Side-chain changes in a minibinder against a TF-B3 domain protein

The surface covered by the binder, on the TF-B3 domain-containing protein of Erythranthe guttata, spanned helices, strands and loops, and mixed charged side chains with leucines and phenylalanines. The binder was a helical protein of 72 residues.

Target sequence: MQRAAELLARLEQEYNLPSFVKCMLPSNVSQGFWLHLPKKFCTVNLPNEDTPVVLVDELGREHTTSYLLGRNGLSAGWRAFSMKHKLLKGDLLIFLLTEPCKFKVIHFF

Starting binder sequence: MSEEVRRIVREYIRVARRSGTEAARQAVSRRLRRLPLDDSLEAYLLVKVAMEMFDAGERVSFDEVERRLAAQ

Backbone model:
């Protein structure tokens, strides 16, 4: 999606942090609540083991999730984040790795 | 803050008061997406504060949203 690439490029320039964009799919927000992360990103930037990952929203609120190495994704805690932020399919989320295992998440709809 | 951001956030609050936050989101999403990035980030942040205040059952005004955000 062209808007997603533009938003990511701008935020990468401003923050200069490891980052990626996700466009919300039904499996992320209504039909299973599983968030797959880009494998290359995970290999480079996350521990090579199952580990807690914290998502920090735009208002500074922290949400703990579980990163599962074997599936390269967020499991426990992701549903709560998705429901709290009322995510819908097609929404864009930009994940900025601000600290080890901690992402700032910016939500565009 | 630009006047367009103010108008969008006020529209969000107006629609949310009458028809709920889902309807309000739909009413403003196109306008939010067309803003320059900096204005867009500011507008989305104000909208999210308003949404949380509505979800908590609080009375919501633009001035209170702005004050709440500034206290963060």
């Amino acid at each position: 999606m062209q808007r997603a690439a533009e938003l990511l490029a701008r935020l990468e320039q401003e923050y200069n942090l490891p980052s990626f964009v996700k466009c919300m799919l039904p499996s992320n927000v209504s039909q299973g609540f599983w968030l797959h992360l880009p494998k290359k990103f995970c290999t480079v930037n996350l521990p090579n083991e199952d580990t807690p990952v914290v998502l920090v929203d735009e208002l500074g609120r922290e949400h703990t999730t579980s990163y599962l190495l074997g599936r390269n994704g967020l499991s426990a805690g992701w549903r709560a984040f998705s429901m709290k932020h009322k995510l819908l399919k097609g929404d864009l989320l930009i994940f900025l790795l601000t600290e080890p295992c901690k992402f700032k998440v910016i939500h565009f709809f | 803050m630009s006047e367009e951001v103010r108008r969008i956030v006020r529209e969000y609050i107006r629609v949310a008061r009458r028809s709920g936050t889902e309807a309000a989101r739909q009413a403003v999403s196109r306008r939010l997406r067309r803003l320059p990035l900096d204005d867009s980030l500011e507008a989305y942040l104000l909208v999210k504060v308003a949404m949380e205040m509505f979800d908590a059952g609080e009375r919501v005004s633009f001035d209170e949203v702005e004050r709440r955000l500034a206290a963060q």

All structures and binding effects described here came from computation, not experiment. Each candidate was built on the current lead, the best design up to that point, and compared with it.

The first candidate changed Leu69 to Val in the binder's fourth helix, where the leucine only grazed target Leu59. When this was modeled, the complex was stabilized, and Val69 was carried forward. The valine made no lasting contact with the target, so the contacts did not explain the gain.

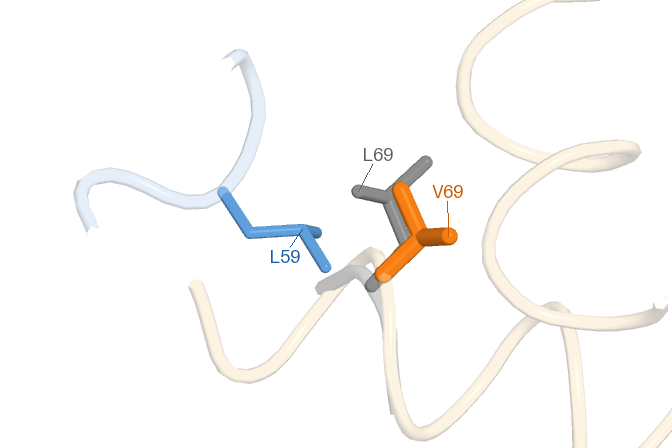
Leu69 to Val near target Leu59, with the old side chain in gray, the new one in orange and the target residue in blue. Throughout, dashed lines are the polar contacts of just the one model drawn; the text follows the consensus of the predictions, so the two can differ.

Asp38 to Leu, in the third helix, replaced an acid lying near the like-charged target Glu14. Scoring placed it far below the current lead in predicted binding. No reliable bound arrangement emerged, leaving it unclear why removing an apparent repulsion cost so much.

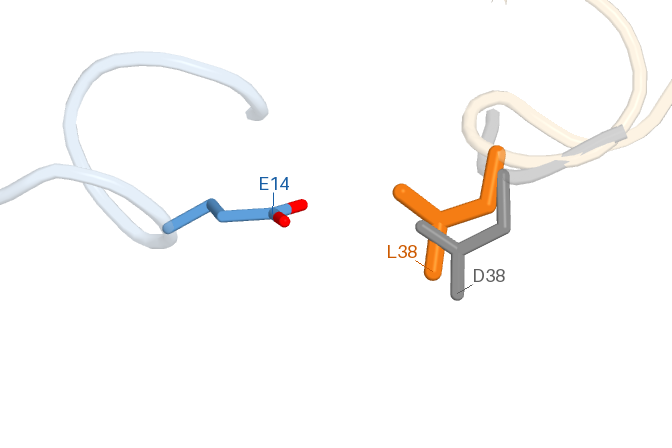
Asp38 to Leu, overlaid on the earlier pose, beside target Glu14.

Arg33 to Glu, in the second helix, was paired with Tyr44 to Ile, in the third. Both original residues touched target Arg3 and Phe109 and hydrogen-bonded to the Phe109 backbone, while the tyrosine also met Phe108. The pair was predicted to be highly detrimental to binding. The binder could not be placed with confidence. Neither new side chain could donate such a hydrogen bond, a plausible cause, although their effects were not separable.

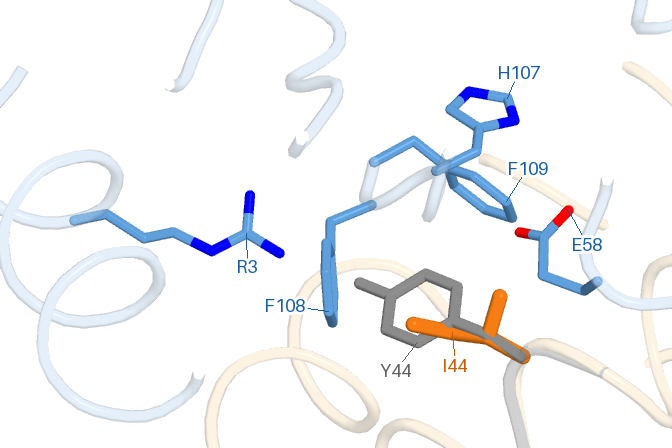
Tyr44 to Ile, overlaid on the earlier pose, with target Arg3, Phe108 and Phe109.

Leu32 to Tyr altered a second-helix residue resting against target Phe109. Once it was introduced, the modeled interaction weakened sharply. The tyrosine still met Phe109, but binder Tyr44 exchanged target Arg3 and Phe108 for Glu58 and His107, suggesting that the larger ring disturbed the neighboring packing.

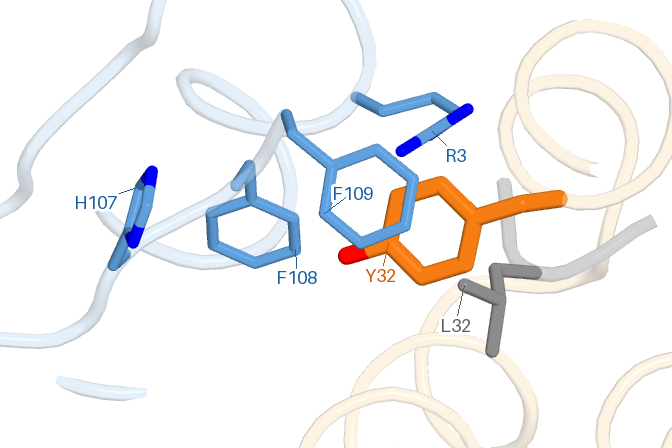
Leu32 to Tyr with target Arg3, His107, Phe108 and Phe109.

Tyr44 to Arg replaced the ring that lay against target Phe108 and Phe109 and hydrogen-bonded to Arg3 and the Phe109 backbone. The modeled complex was essentially unaffected, and the current lead was retained. Arginine lost the bond to Arg3 but kept the other contacts, so a long side chain ending in a hydrogen-bond donor apparently could stand in for the ring.

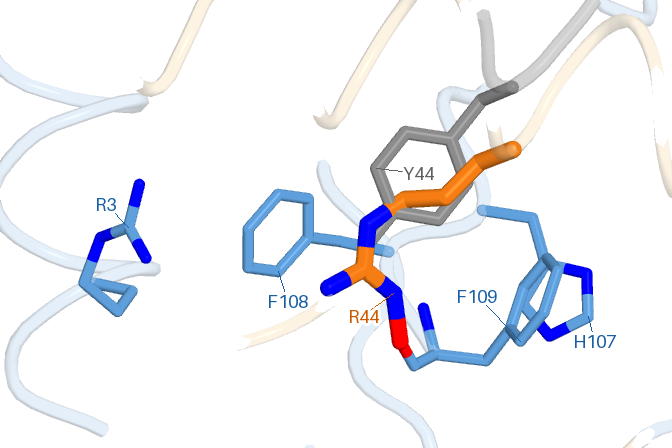
Tyr44 to Arg with target Arg3, His107, Phe108 and Phe109.

Another candidate combined Arg33 to Ile with Leu45 to Phe. The arginine had contacted target Arg3 and Phe109, and the third-helix leucine target Glu58 and Leu59. Predicted binding fell far below that of the current lead. With no dependable complex to inspect, loss of the arginine's backbone bond and crowding by the phenylalanine both remained possible causes.

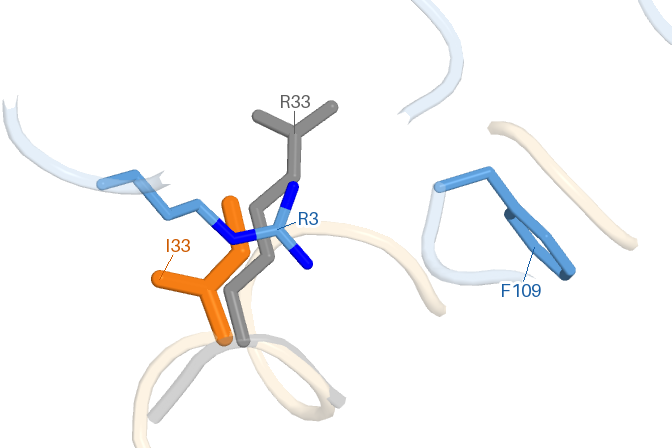
Arg33 to Ile, overlaid on the earlier pose, with target Arg3 and Phe109.

Ser29 to Pro changed a small second-helix residue adjoining target Phe109. It was expected to be severely detrimental to binding. The model gave no convincing bound position, perhaps because proline, lacking a backbone amide hydrogen, distorted the helix.

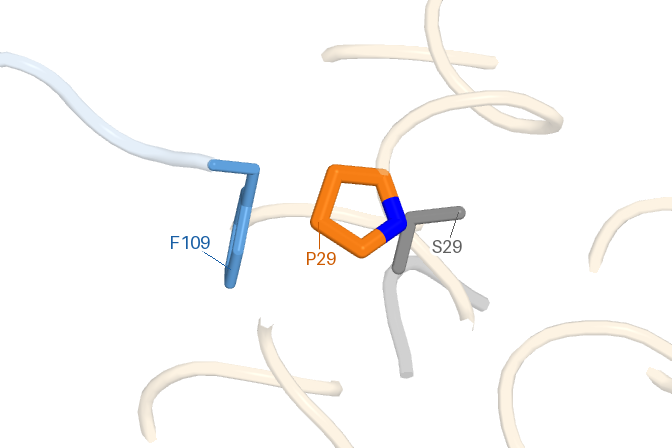
Ser29 to Pro beside target Phe109.

Leu37 to Gln and Asp55 to Glu were made together, at opposite ends of the third helix. The leucine had packed against target Arg10 and Leu11, and the aspartate had formed a salt bridge with target Lys86. With both introduced, the predicted interaction weakened greatly, and the binder's placement became uncertain. A polar amide may have suited the leucine's site poorly, but the longer acid could also have contributed.

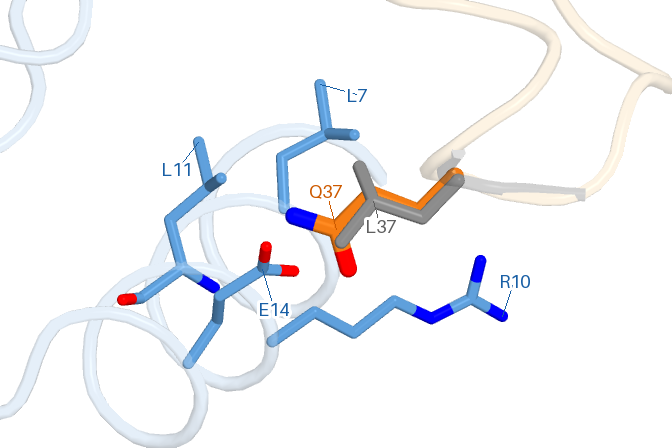
Leu37 to Gln, overlaid on the earlier pose, with target Leu7, Arg10, Leu11 and Glu14.

Ser29 to Tyr again replaced the serine beside target Phe109. When it was modeled, the complex was strongly destabilized. No trustworthy arrangement was found. Taken with the proline result, this suggested a tight site needing a small residue compatible with the helix.

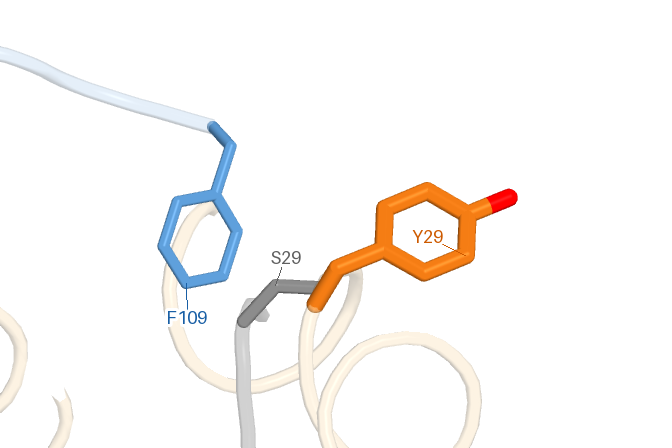
Ser29 to Tyr beside target Phe109.

Thr21 to Tyr, in the second helix, came with Val69 to Leu, which restored the starting residue. The threonine had only brushed target Lys86, and the valine had no persistent contact. Scoring placed the pair above the current lead in predicted binding, and both changes were kept. Tyr21 packed against Lys86, binder Glu22 gained contact with target Leu88, and Leu69 again grazed target Leu59. A ring lying along the lysine's hydrocarbon stem was a plausible benefit, although Tyr21 was never tested alone.

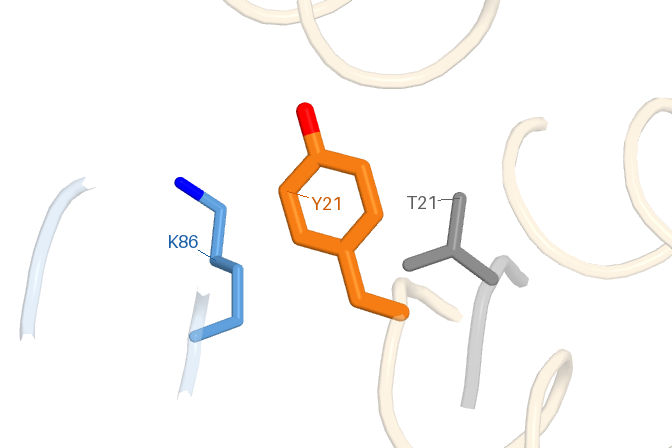
Thr21 to Tyr beside target Lys86.

Glu52 to Leu and Asp55 to His replaced two third-helix acids. Glu52 had formed salt bridges with target Arg61 and Lys84, packed against Leu59 and sat near the like-charged Asp57, while Asp55 had paired with target Lys86. The combination was predicted to be roughly neutral for binding and was not adopted. Leu52 met target Asp57, Leu59 and His85, and His55 met target Lys84. New packing and relief of repulsion may have offset the lost salt bridges.

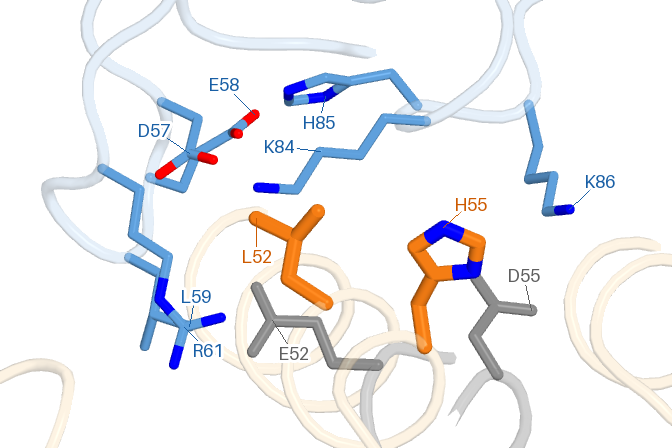
Glu52 to Leu and Asp55 to His with target Asp57, Leu59, Arg61, Lys84, His85 and Lys86.

Glu52 to Asp shortened the acid that reached target Leu59, Arg61 and Lys84. Once it was introduced, the computed interaction weakened. Aspartate kept the salt bridges but no longer packed against Leu59 or Lys84, and binder Lys48 also lost Leu59. Since leucine had been tolerated here alongside His55, reach and packing seemed to matter more than charge alone.

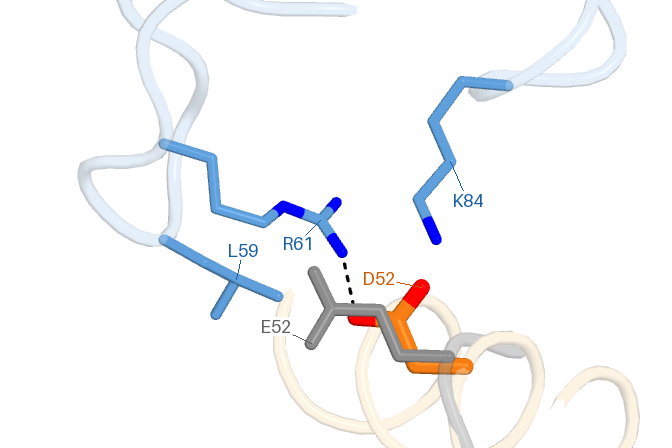
Glu52 to Asp with target Leu59, Arg61 and Lys84.

Leu37 to Tyr changed a residue that, in the current lead, touched target Arg3, Glu6, Leu7 and Arg10. The modeled complex was stabilized, and Tyr37 was carried forward. The tyrosine contacted only Leu7 and Arg10, while binder Arg33 and Tyr44 regained target Arg3. A broad ring may have fitted this target helix better, covering both the leucine and the arginine's long side chain.

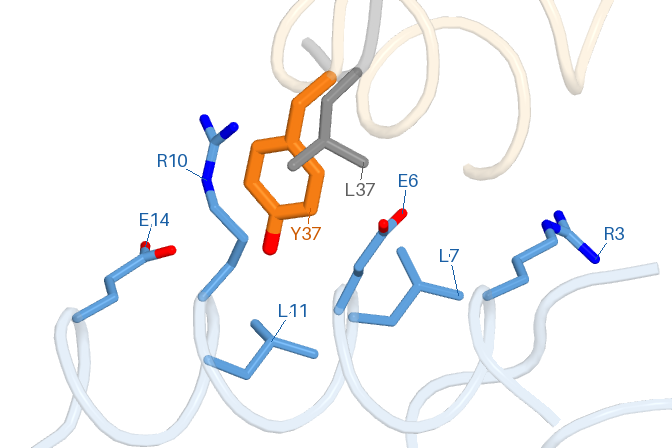
Leu37 to Tyr with target Arg3, Glu6, Leu7 and Arg10.

Tyr44 to Ile was then combined with Lys48 to Arg, one helical turn away. The tyrosine had engaged target Arg3, Phe108 and Phe109, while the lysine had lain against target Glu58 and Leu59 and hydrogen-bonded to His85 and His107. In predicted binding, the candidate stood far below the current lead. Arg48 kept those hydrogen bonds and added a salt bridge to Glu58, whereas Ile44 touched Glu58 and Phe108 but lost Arg3 and Phe109. Losing Phe109, which the tolerated Arg44 had retained, was a likely cause, though neither change was isolated.

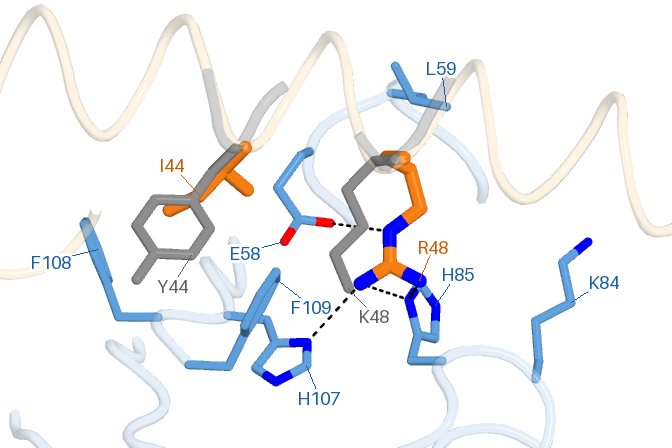
Tyr44 to Ile and Lys48 to Arg with target Glu58, Leu59, His85, His107, Phe108 and Phe109.

Arg25 to Met replaced a second-helix residue that formed a salt bridge with target Asp91, hydrogen-bonded to the Lys86 backbone and lay against Leu88 and Phe109. The change was expected to be very detrimental to binding. No well-defined complex resulted, probably because methionine offered hydrophobic length without the charge or hydrogen-bond donors.

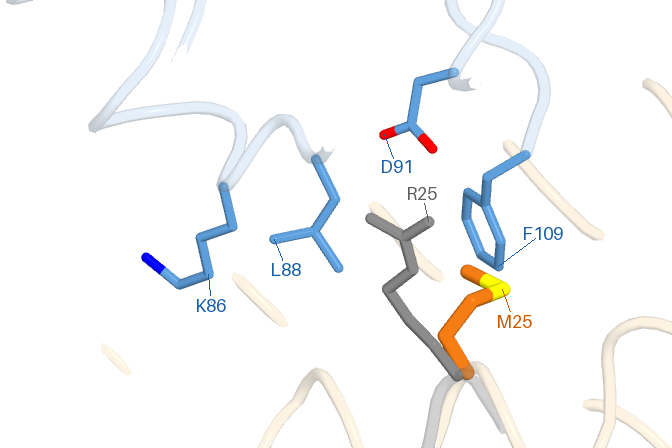
Arg25 to Met, overlaid on the earlier pose, with target Lys86, Leu88, Asp91 and Phe109.

Tyr37 to Met exchanged the ring on target Leu7 and Arg10 for a flexible chain. With methionine in place, the predicted interaction weakened, so the tyrosine stayed. Met37 reached target Arg3, Glu6, Leu7 and Phe108 but not Arg10, suggesting that fit mattered more here than the spread of contacts.

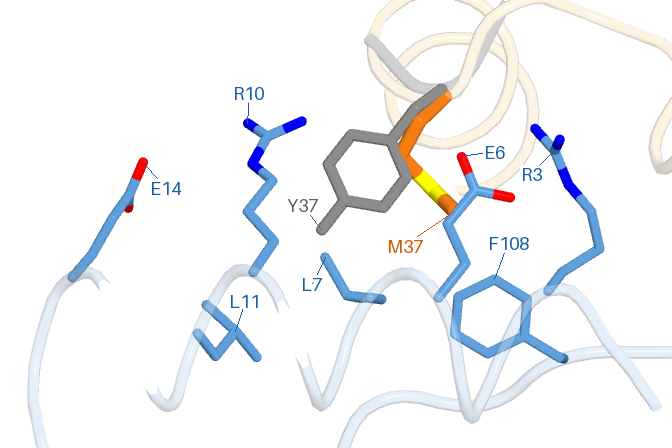
Tyr37 to Met with target Arg3, Glu6, Leu7, Arg10 and Phe108.

The best design overall differed from the start only by Thr21 to Tyr and Leu37 to Tyr. Its predicted binding was far better, and its interface was modeled with confidence.

Final binder sequence: MSEEVRRIVREYIRVARRSGYEAARQAVSRRLRRLPYDDSLEAYLLVKVAMEMFDAGERVSFDEVERRLAAQ

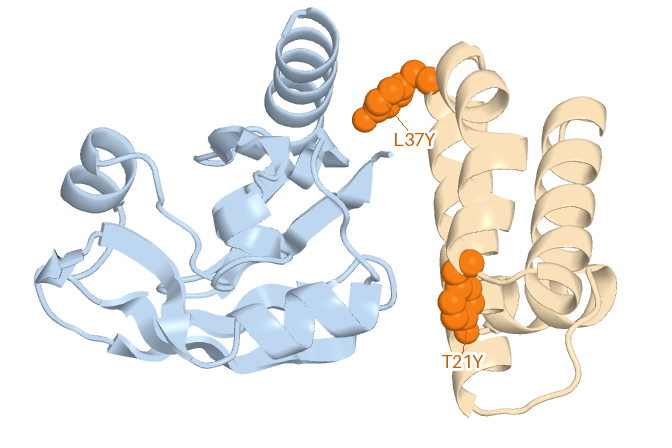
The final complex, with the target in pale blue, the binder in pale orange and side chains differing from the start as orange spheres.

Overall, the predictions favored a binder that surrounded target Phe109, using a small serine at position 29, leucine at 32, and long hydrogen-bond donors at 33 (arginine) and 44 (tyrosine or arginine), with Arg25 also reaching target Asp91. On either side, they favored Tyr37 against target Leu7 and Arg10 and, less certainly, Tyr21 against target Lys86. Binder Lys48 supplied hydrogen bonds to target His85 and His107, and position 52 appeared to need enough length to pack against target Leu59.

The predictions disfavored proline or tyrosine at binder position 29, tyrosine at 32, methionine at 25 or 37, leucine at 38 and a shortened acid at 52. Paired changes that removed the donor at 33 or 44, or placed glutamine at 37, also fared poorly.